# Side-chain variants of a minibinder against ScpB

The binder covered a surface of ScpB, an SMC-Scp complex subunit from the Terrabacteria group, that combined nonpolar and charged helical side chains, an aromatic patch and a stretch near the C-terminus. All structures and binding effects were computed rather than measured, and may be in error.

Target sequence: MAHAAAPGAGEPGADPAAGPGSNGEGTTDVRNVIECLLLARGGPVRLEEMRRVLDVGEAELIATLAALQVEYAGRGLQIQEVAQGYQLCTRPEYAAYVQRLLRVGELEPLTRATLDVLAIVAYRQPVTRAEIDAIRGDQSVHHLVKLEERRLICEVGRRPGPGRPILYGTTEGFLRYFGLKDLSQLPQMGAHEFSTVLAPPRP

Starting binder sequence: MSEEEKEKYRIKQQILGIRIGYFAKQLAAKMPDGSGGVNEFDPETIKRLVKESPEFRKLFEEFMREEAKRR

Structure prediction before any mutation:
Amino acid sequence: MAHAAAPGAGEPGADPAAGPGSNGEGTTDVRNVIECLLLARGGPVRLEEMRRVLDVGEAELIATLAALQVEYAGRGLQIQEVAQGYQLCTRPEYAAYVQRLLRVGELEPLTRATLDVLAIVAYRQPVTRAEIDAIRGDQSVHHLVKLEERRLICEVGRRPGPGRPILYGTTEGFLRYFGLKDLSQLPQMGAHEFSTVLAPPRP
Amino acid sequence: MSEEEKEKYRIKQQILGIRIGYFAKQLAAKMPDGSGGVNEFDPETIKRLVKESPEFRKLFEEFMREEAKRR
């Protein structure tokens, strides 16, 4: 049975004084609620979180999100699937304006060495500092501290045994920064998968 | 090529990929093309950035040089 195919008993129109129990008027209410949730969160909202709030089926929710994405085409904002959820965010083409207002782009760039550590965490997580050091052949503690400060990595557990070393993994912030739906979008062969981008001239 | 050599190549490519993606992300805010919601690891995004950014092209040339050293 379809989740919305069997209407209940006829209900009167919305009563402004009735509070949260009032029946909405069609799919427009769901779209508006989703916009509010995404704005209020200020970051990704997972489908299961939205389902808990809206009490709608997953198929209807996905269809509504797709419709919203189309409605946002050509606007300054967008709905992006990222970090196993959806978020309302600005489009990258306006990022220079946003950065000037918010001064976000004034953070020091991560160094090459720090990015190396980030890559190892991203592809080998969950991973300890010692394991990172072994892969790099160099000390990683300062890089891990910086990546944690930038909220790109975090502790995701600890290995049992003496010392109980921290296991590192990437965060929701890592996924948001790179526009990834989830970690499966990381290319398994890394930069090798881009090798054809510049190799041949255009026909 | 031994399994150890294959794994070291994979690690180097994964590291370089993250460097490229990070560089692409820092430049994406300056791109006029409205590529929002696009995975920075998408080849079309990289191709566009190479065309429009000398700095990104330089990073990609460093990648190509690193690839050549592995011969």

Each design was made from, and compared with, the incumbent, the best design up to that point. Residues cited with numbers up to 71 belong to the binder, and all higher numbers to the target.

## Helix 1 and the adjoining loop

Carrying Ala29→His and Asp33→Asn, the binder was unchanged in predicted binding. In helix 1, His29 rested on target Ala95, which alanine had only grazed, while loop residue 33 lost its faint contact with target Glu93. Both positions appeared peripheral, and the starting design remained the incumbent.

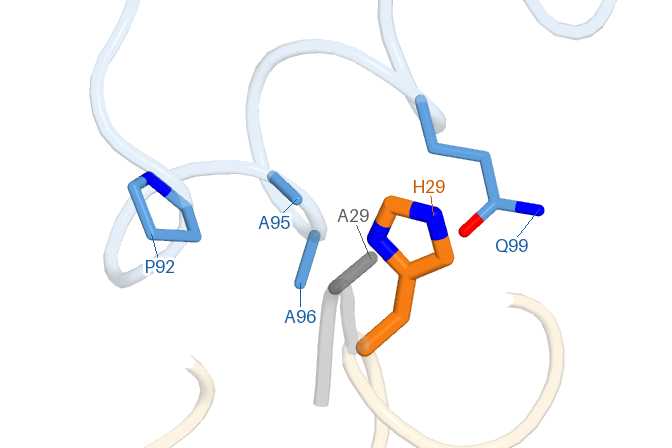
Ala29→His near target Ala95, Ala96 and Gln99, with the old side chain gray, the new one orange and target residues blue. Throughout, dashed lines are the polar contacts of just the one model drawn; some don't hold up in repeat predictions, and the text doesn't count them.

Swapped into the incumbent, Lys25→Phe and Phe41→Val severely impaired predicted binding. Lys25 in helix 1 had hydrogen-bonded to the backbone of target Tyr177, and loop residue Phe41 had nestled among target Phe178, Leu180, Leu186, Pro187 and Phe194. No reliable complex emerged. Valine may have been too small for that nonpolar cluster, although either mutation could have been responsible.

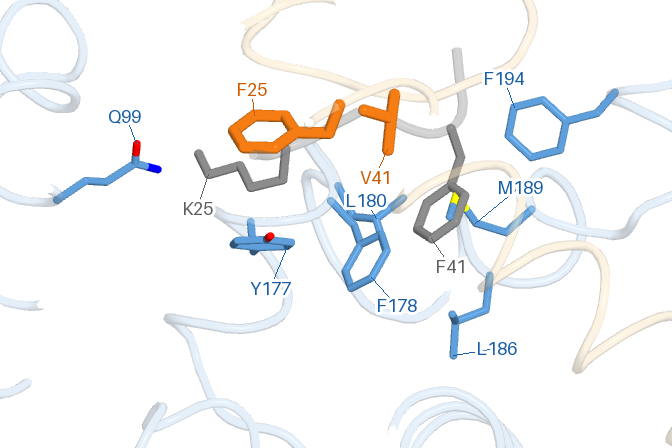
Lys25→Phe and Phe41→Val with target Tyr177, Phe178, Leu180 and Phe194.

Predicted affinity with Arg19→Ala and Pro43→Val declined sharply from the incumbent's. Arg19 in helix 1 had formed a salt bridge with target Asp116 and lain against Arg112 and Leu115, whereas Pro43 in helix 2 had only brushed Val197. The lost salt bridge was a plausible cause, but the variant could not be placed with confidence.

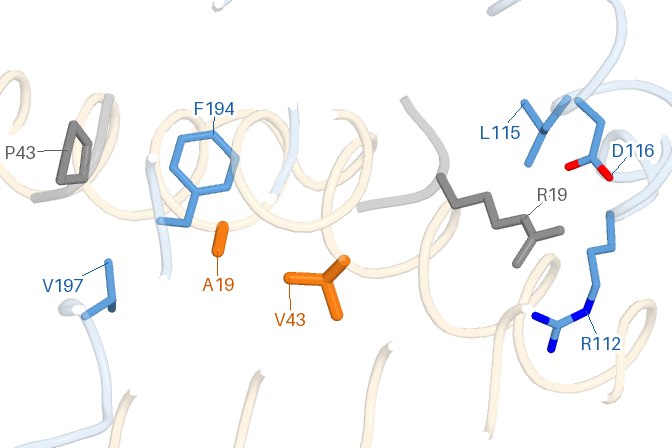
Arg19→Ala and Pro43→Val, overlaid on the earlier pose, with target Arg112, Asp116 and Val197.

The Gln14→Phe, Phe41→Tyr variant, built from the incumbent, was predicted to be the weaker binder. Gln14 in helix 1 had hydrogen-bonded to target Arg124 and the Gln188 backbone. Phenylalanine, unable to make those bonds, lay against Ala119, Ala122, Tyr123 and Leu186. The binder shifted, and Tyr41 exchanged its nonpolar cluster for Met189 and a backbone bond to Phe178. Both changes may have contributed.

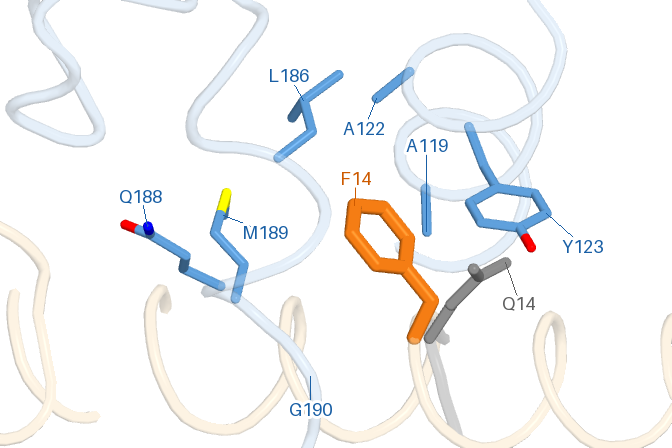
Gln14→Phe among target Ala119, Ala122, Tyr123 and Leu186.

Carrying Gln14→Ser and Tyr22→Glu, the binder was greatly impaired in modelled binding. Tyr22 in helix 1 had contacted target Leu110, Leu115, Tyr177 and Phe178 and hydrogen-bonded to the Leu110 backbone. Serine may have fallen short of glutamine's partners, or glutamate may have fitted poorly, but no dependable model was obtained.

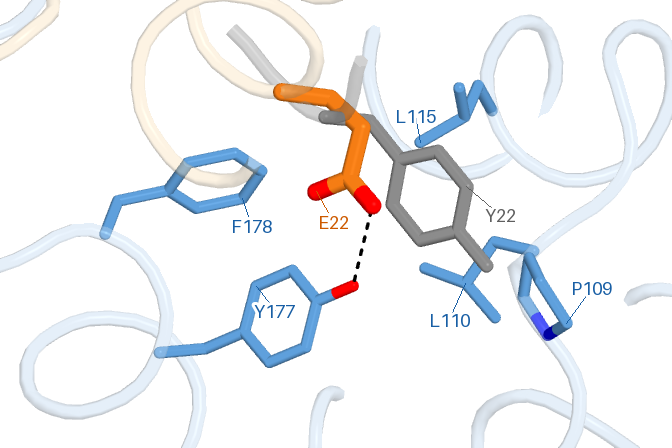
Tyr22→Glu beside target Leu110, Leu115, Tyr177 and Phe178.

Introduced into the incumbent, Gln14→Arg and Ala28→Leu strongly reduced predicted binding. Ala28 had made no stable target contact, so suspicion fell on Arg14, which would put a positive charge beside target Arg124. With paired mutations and an uncertain binding mode, this remained an inference.

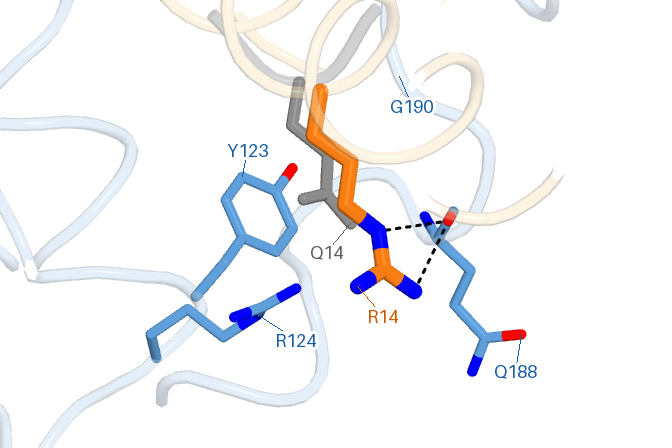
Gln14→Arg near target Tyr123, Arg124 and Gln188.

Computed affinity with Gln13→Lys fell below the incumbent's. Gln13 had hydrogen-bonded to the backbones of target Ala191 and His192. Lysine instead engaged Met189 and Gly190, and neighbouring Gln14 lost its bond to Gln188. The longer side chain apparently disturbed the pairing of helix 1 with this stretch of target backbone.

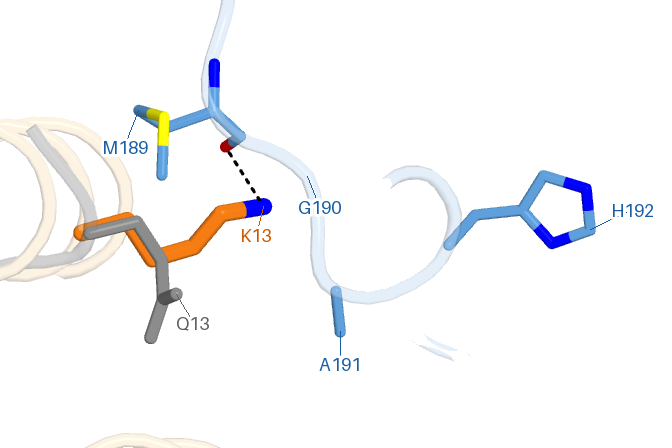
Gln13→Lys alongside target Met189, Gly190, Ala191 and His192.

## The aromatic patch and its surroundings

The Tyr22→Asp, Leu59→Gln variant was predicted to bind more strongly than the incumbent, which it replaced. Asp22 gave up target Leu110 but stayed against Leu115, Tyr177 and Phe178 and gained a hydrogen bond to Tyr177, a natural partner for a carboxylate. Loop residue Asn39 also gained a backbone bond to target Gly179. Position 59 in helix 3 made no lasting contact before or after, though the two mutations were not tested separately.

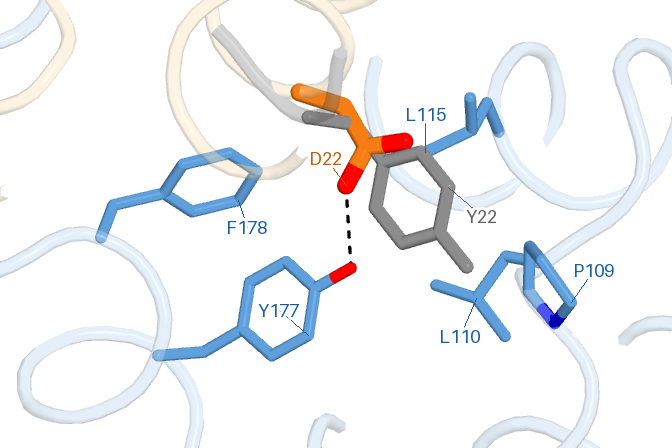
Tyr22→Asp beside target Leu110, Leu115, Tyr177 and Phe178.

Carrying Asp22→Ile, the binder was far weaker than the new incumbent in predicted binding. No credible complex was found. Isoleucine could not keep the hydrogen bond to target Tyr177, and its branched shape may have fitted badly. Tyrosine and aspartate had both made a hydrogen bond here, suggesting that nonpolar contact alone was insufficient.

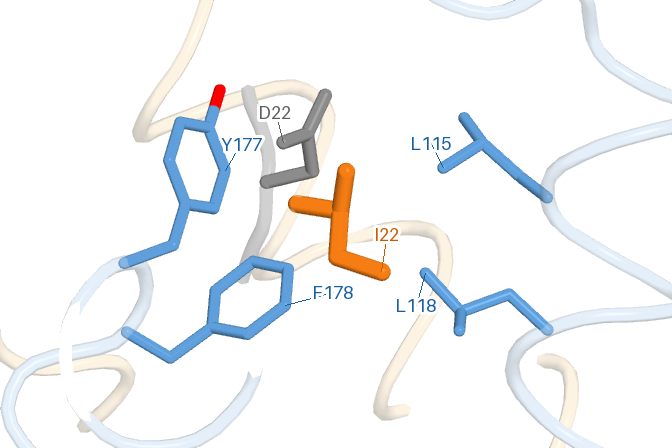
Asp22→Ile with target Leu115, Leu118, Tyr177 and Phe178.

Swapped into the incumbent, Arg19→His and Asn39→Arg severely impaired modelled binding. Arg19 had paired with target Asp116, and Asn39 with the Gly179 backbone. A bond between backbones need not depend on the side chain, so the salt bridge seemed the likelier casualty, but the variant's placement was too uncertain to tell.

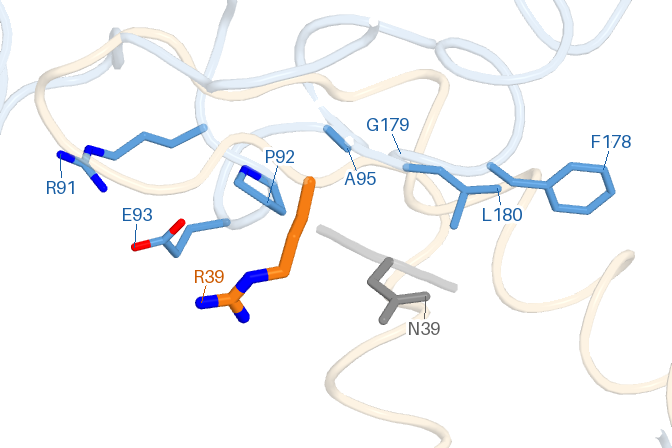
Asn39→Arg, overlaid on the earlier pose, near target Arg91, Glu93, Phe178 and Gly179.

Predicted affinity with Asp42→Thr improved on the incumbent's, and the mutation was carried forward. Asp42 had made no stable contact, and threonine only skimmed target Leu180, Gln188, Met189 and Phe194. Target Phe178 gained contact with Ile18 and a backbone bond with Phe41, while contacts with His192 were lost. The benefit may have been indirect, through a better-seated binder loop.

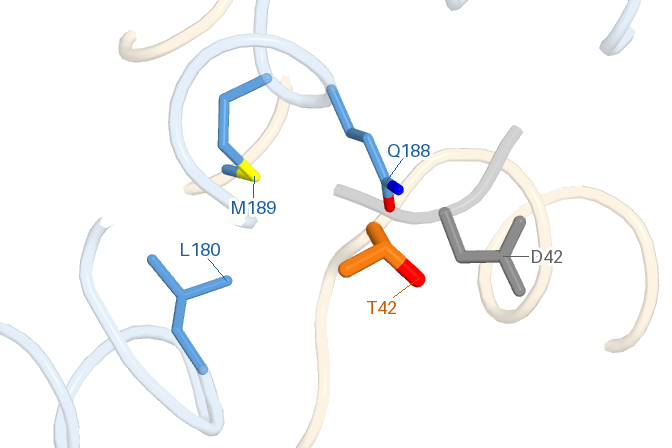
Asp42→Thr near target Leu180, Gln188 and Met189.

## Charged contacts of helix 1

The Arg19→His variant, built from the incumbent, was predicted to be much the weaker binder. It yielded no reliable complex. Histidine, shorter than arginine and mostly neutral, probably could not maintain the salt bridge to target Asp116. This single mutation supported the same reading of both earlier designs that had replaced Arg19.

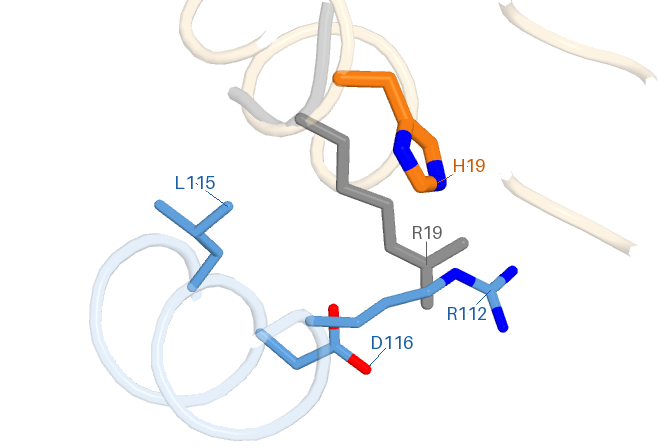
Arg19→His, overlaid on the earlier pose, with target Arg112, Leu115 and Asp116.

Carrying Glu7→Ala, the binder fell far below the incumbent in predicted binding. The salt bridge to target Arg124 gave way to a glancing contact, and the hydrogen bonds from Gln14 to Arg124 and from Lys25 to Tyr177 also disappeared. Glu7 may therefore have both positioned Arg124 and steadied helix 1.

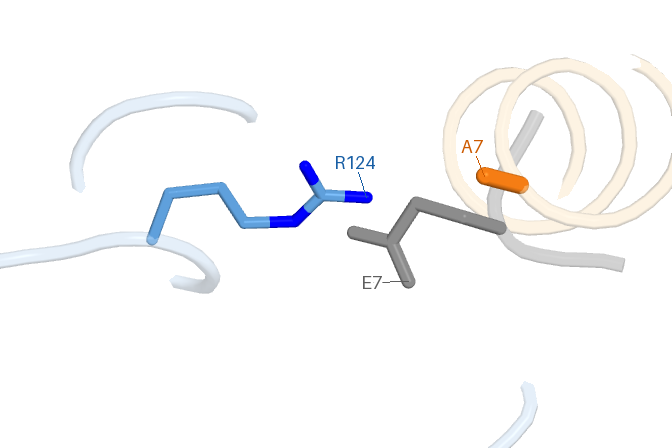
Glu7→Ala opposite target Arg124.

## The nonpolar cluster and the interface rim

Introduced into the incumbent, Gly21→Met boosted predicted binding and was retained. Glycine in helix 1 had scarcely reached target Phe178 and Met189, whereas methionine settled against Phe178, Pro187 and Phe194. Its flexible nonpolar side chain probably filled space that glycine had left empty. Tyr9 and Gln13 also regained contact with target His192.

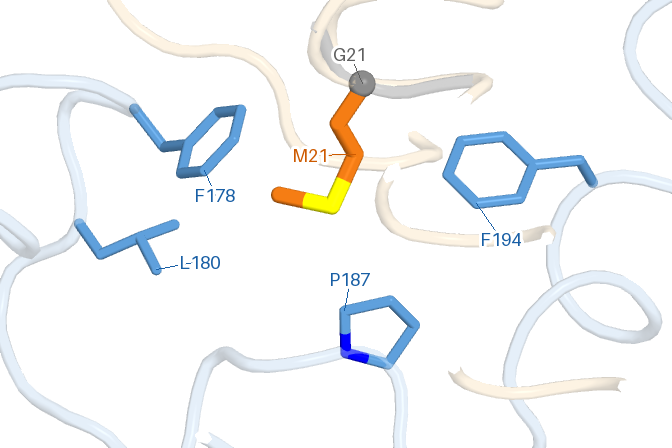
Gly21→Met, with the old binder overlaid on the new pose, among target Phe178, Leu180, Pro187 and Phe194.

Computed affinity with Glu67→Gln showed no clear departure from that of the incumbent, which was kept. Helix 3 lost the salt bridge from Glu67 to target Arg112 and the contact of Arg70 with the same residue, and Gln26 lost a hydrogen bond to Tyr177. The contacts did not explain why these losses were tolerated.

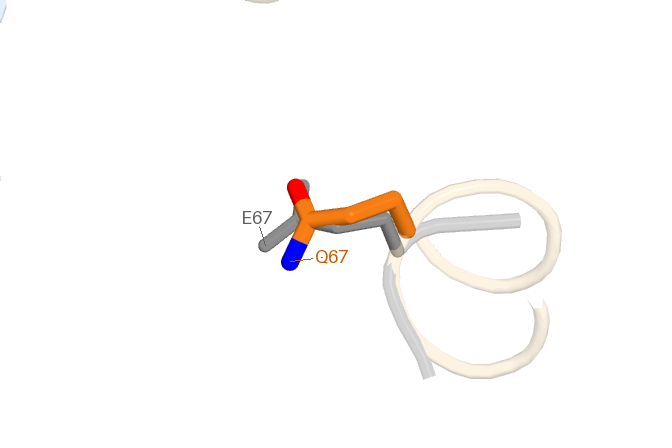
Glu67→Gln, with the old binder overlaid on the new pose and no target residue close enough to be drawn.

The Glu40→Asp variant was predicted to be neither stronger nor weaker than the incumbent and was not adopted. Loop residue Glu40 had lightly touched target Phe178, Gly179 and Gln185, and aspartate rested on Gly179. Shortening the side chain while keeping its charge apparently mattered little.

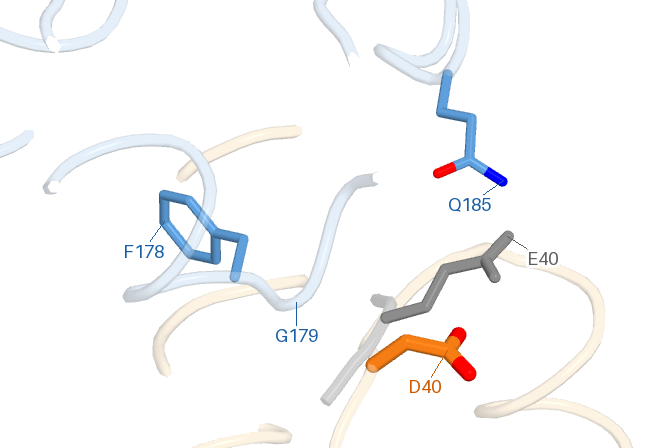
Glu40→Asp near target Phe178, Gly179 and Gln185.

## The whole interface

The best design overall carried Gly21→Met, Tyr22→Asp, Asp42→Thr and Leu59→Gln, and was predicted to bind far better than the starting design.

Final binder sequence: MSEEEKEKYRIKQQILGIRIMDFAKQLAAKMPDGSGGVNEFTPETIKRLVKESPEFRKQFEEFMREEAKRR

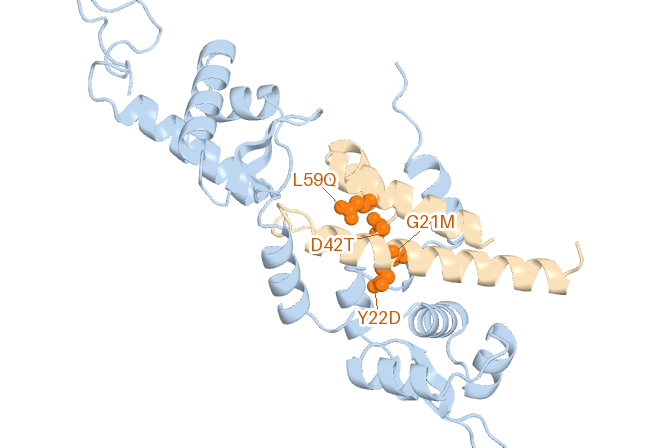
The final complex, with the target pale blue, the binder pale orange and side chains that differ from the start as orange spheres.

The predictions favored an interface carried by helix 1, with Ile11, Ile15 and Ile18 covering the target around Ala119, Ile120 and Tyr123. They favored an acid at position 7 for target Arg124, arginine at 19 for Asp116, and hydrogen-bonding glutamines at 13 and 14. Around target Tyr177 and Phe178, they preferred a flexible nonpolar side chain at 21, a short hydrogen-bond acceptor at 22 and threonine at 42. Support for Gln14, Lys25 and Phe41, and for aspartate over tyrosine at 22, came only from paired mutations.

The predictions disfavored removing either helix 1 salt bridge, or placing lysine at 13 or isoleucine at 22. The mutations tried at positions 29, 33, 40 and 67 made little predicted difference.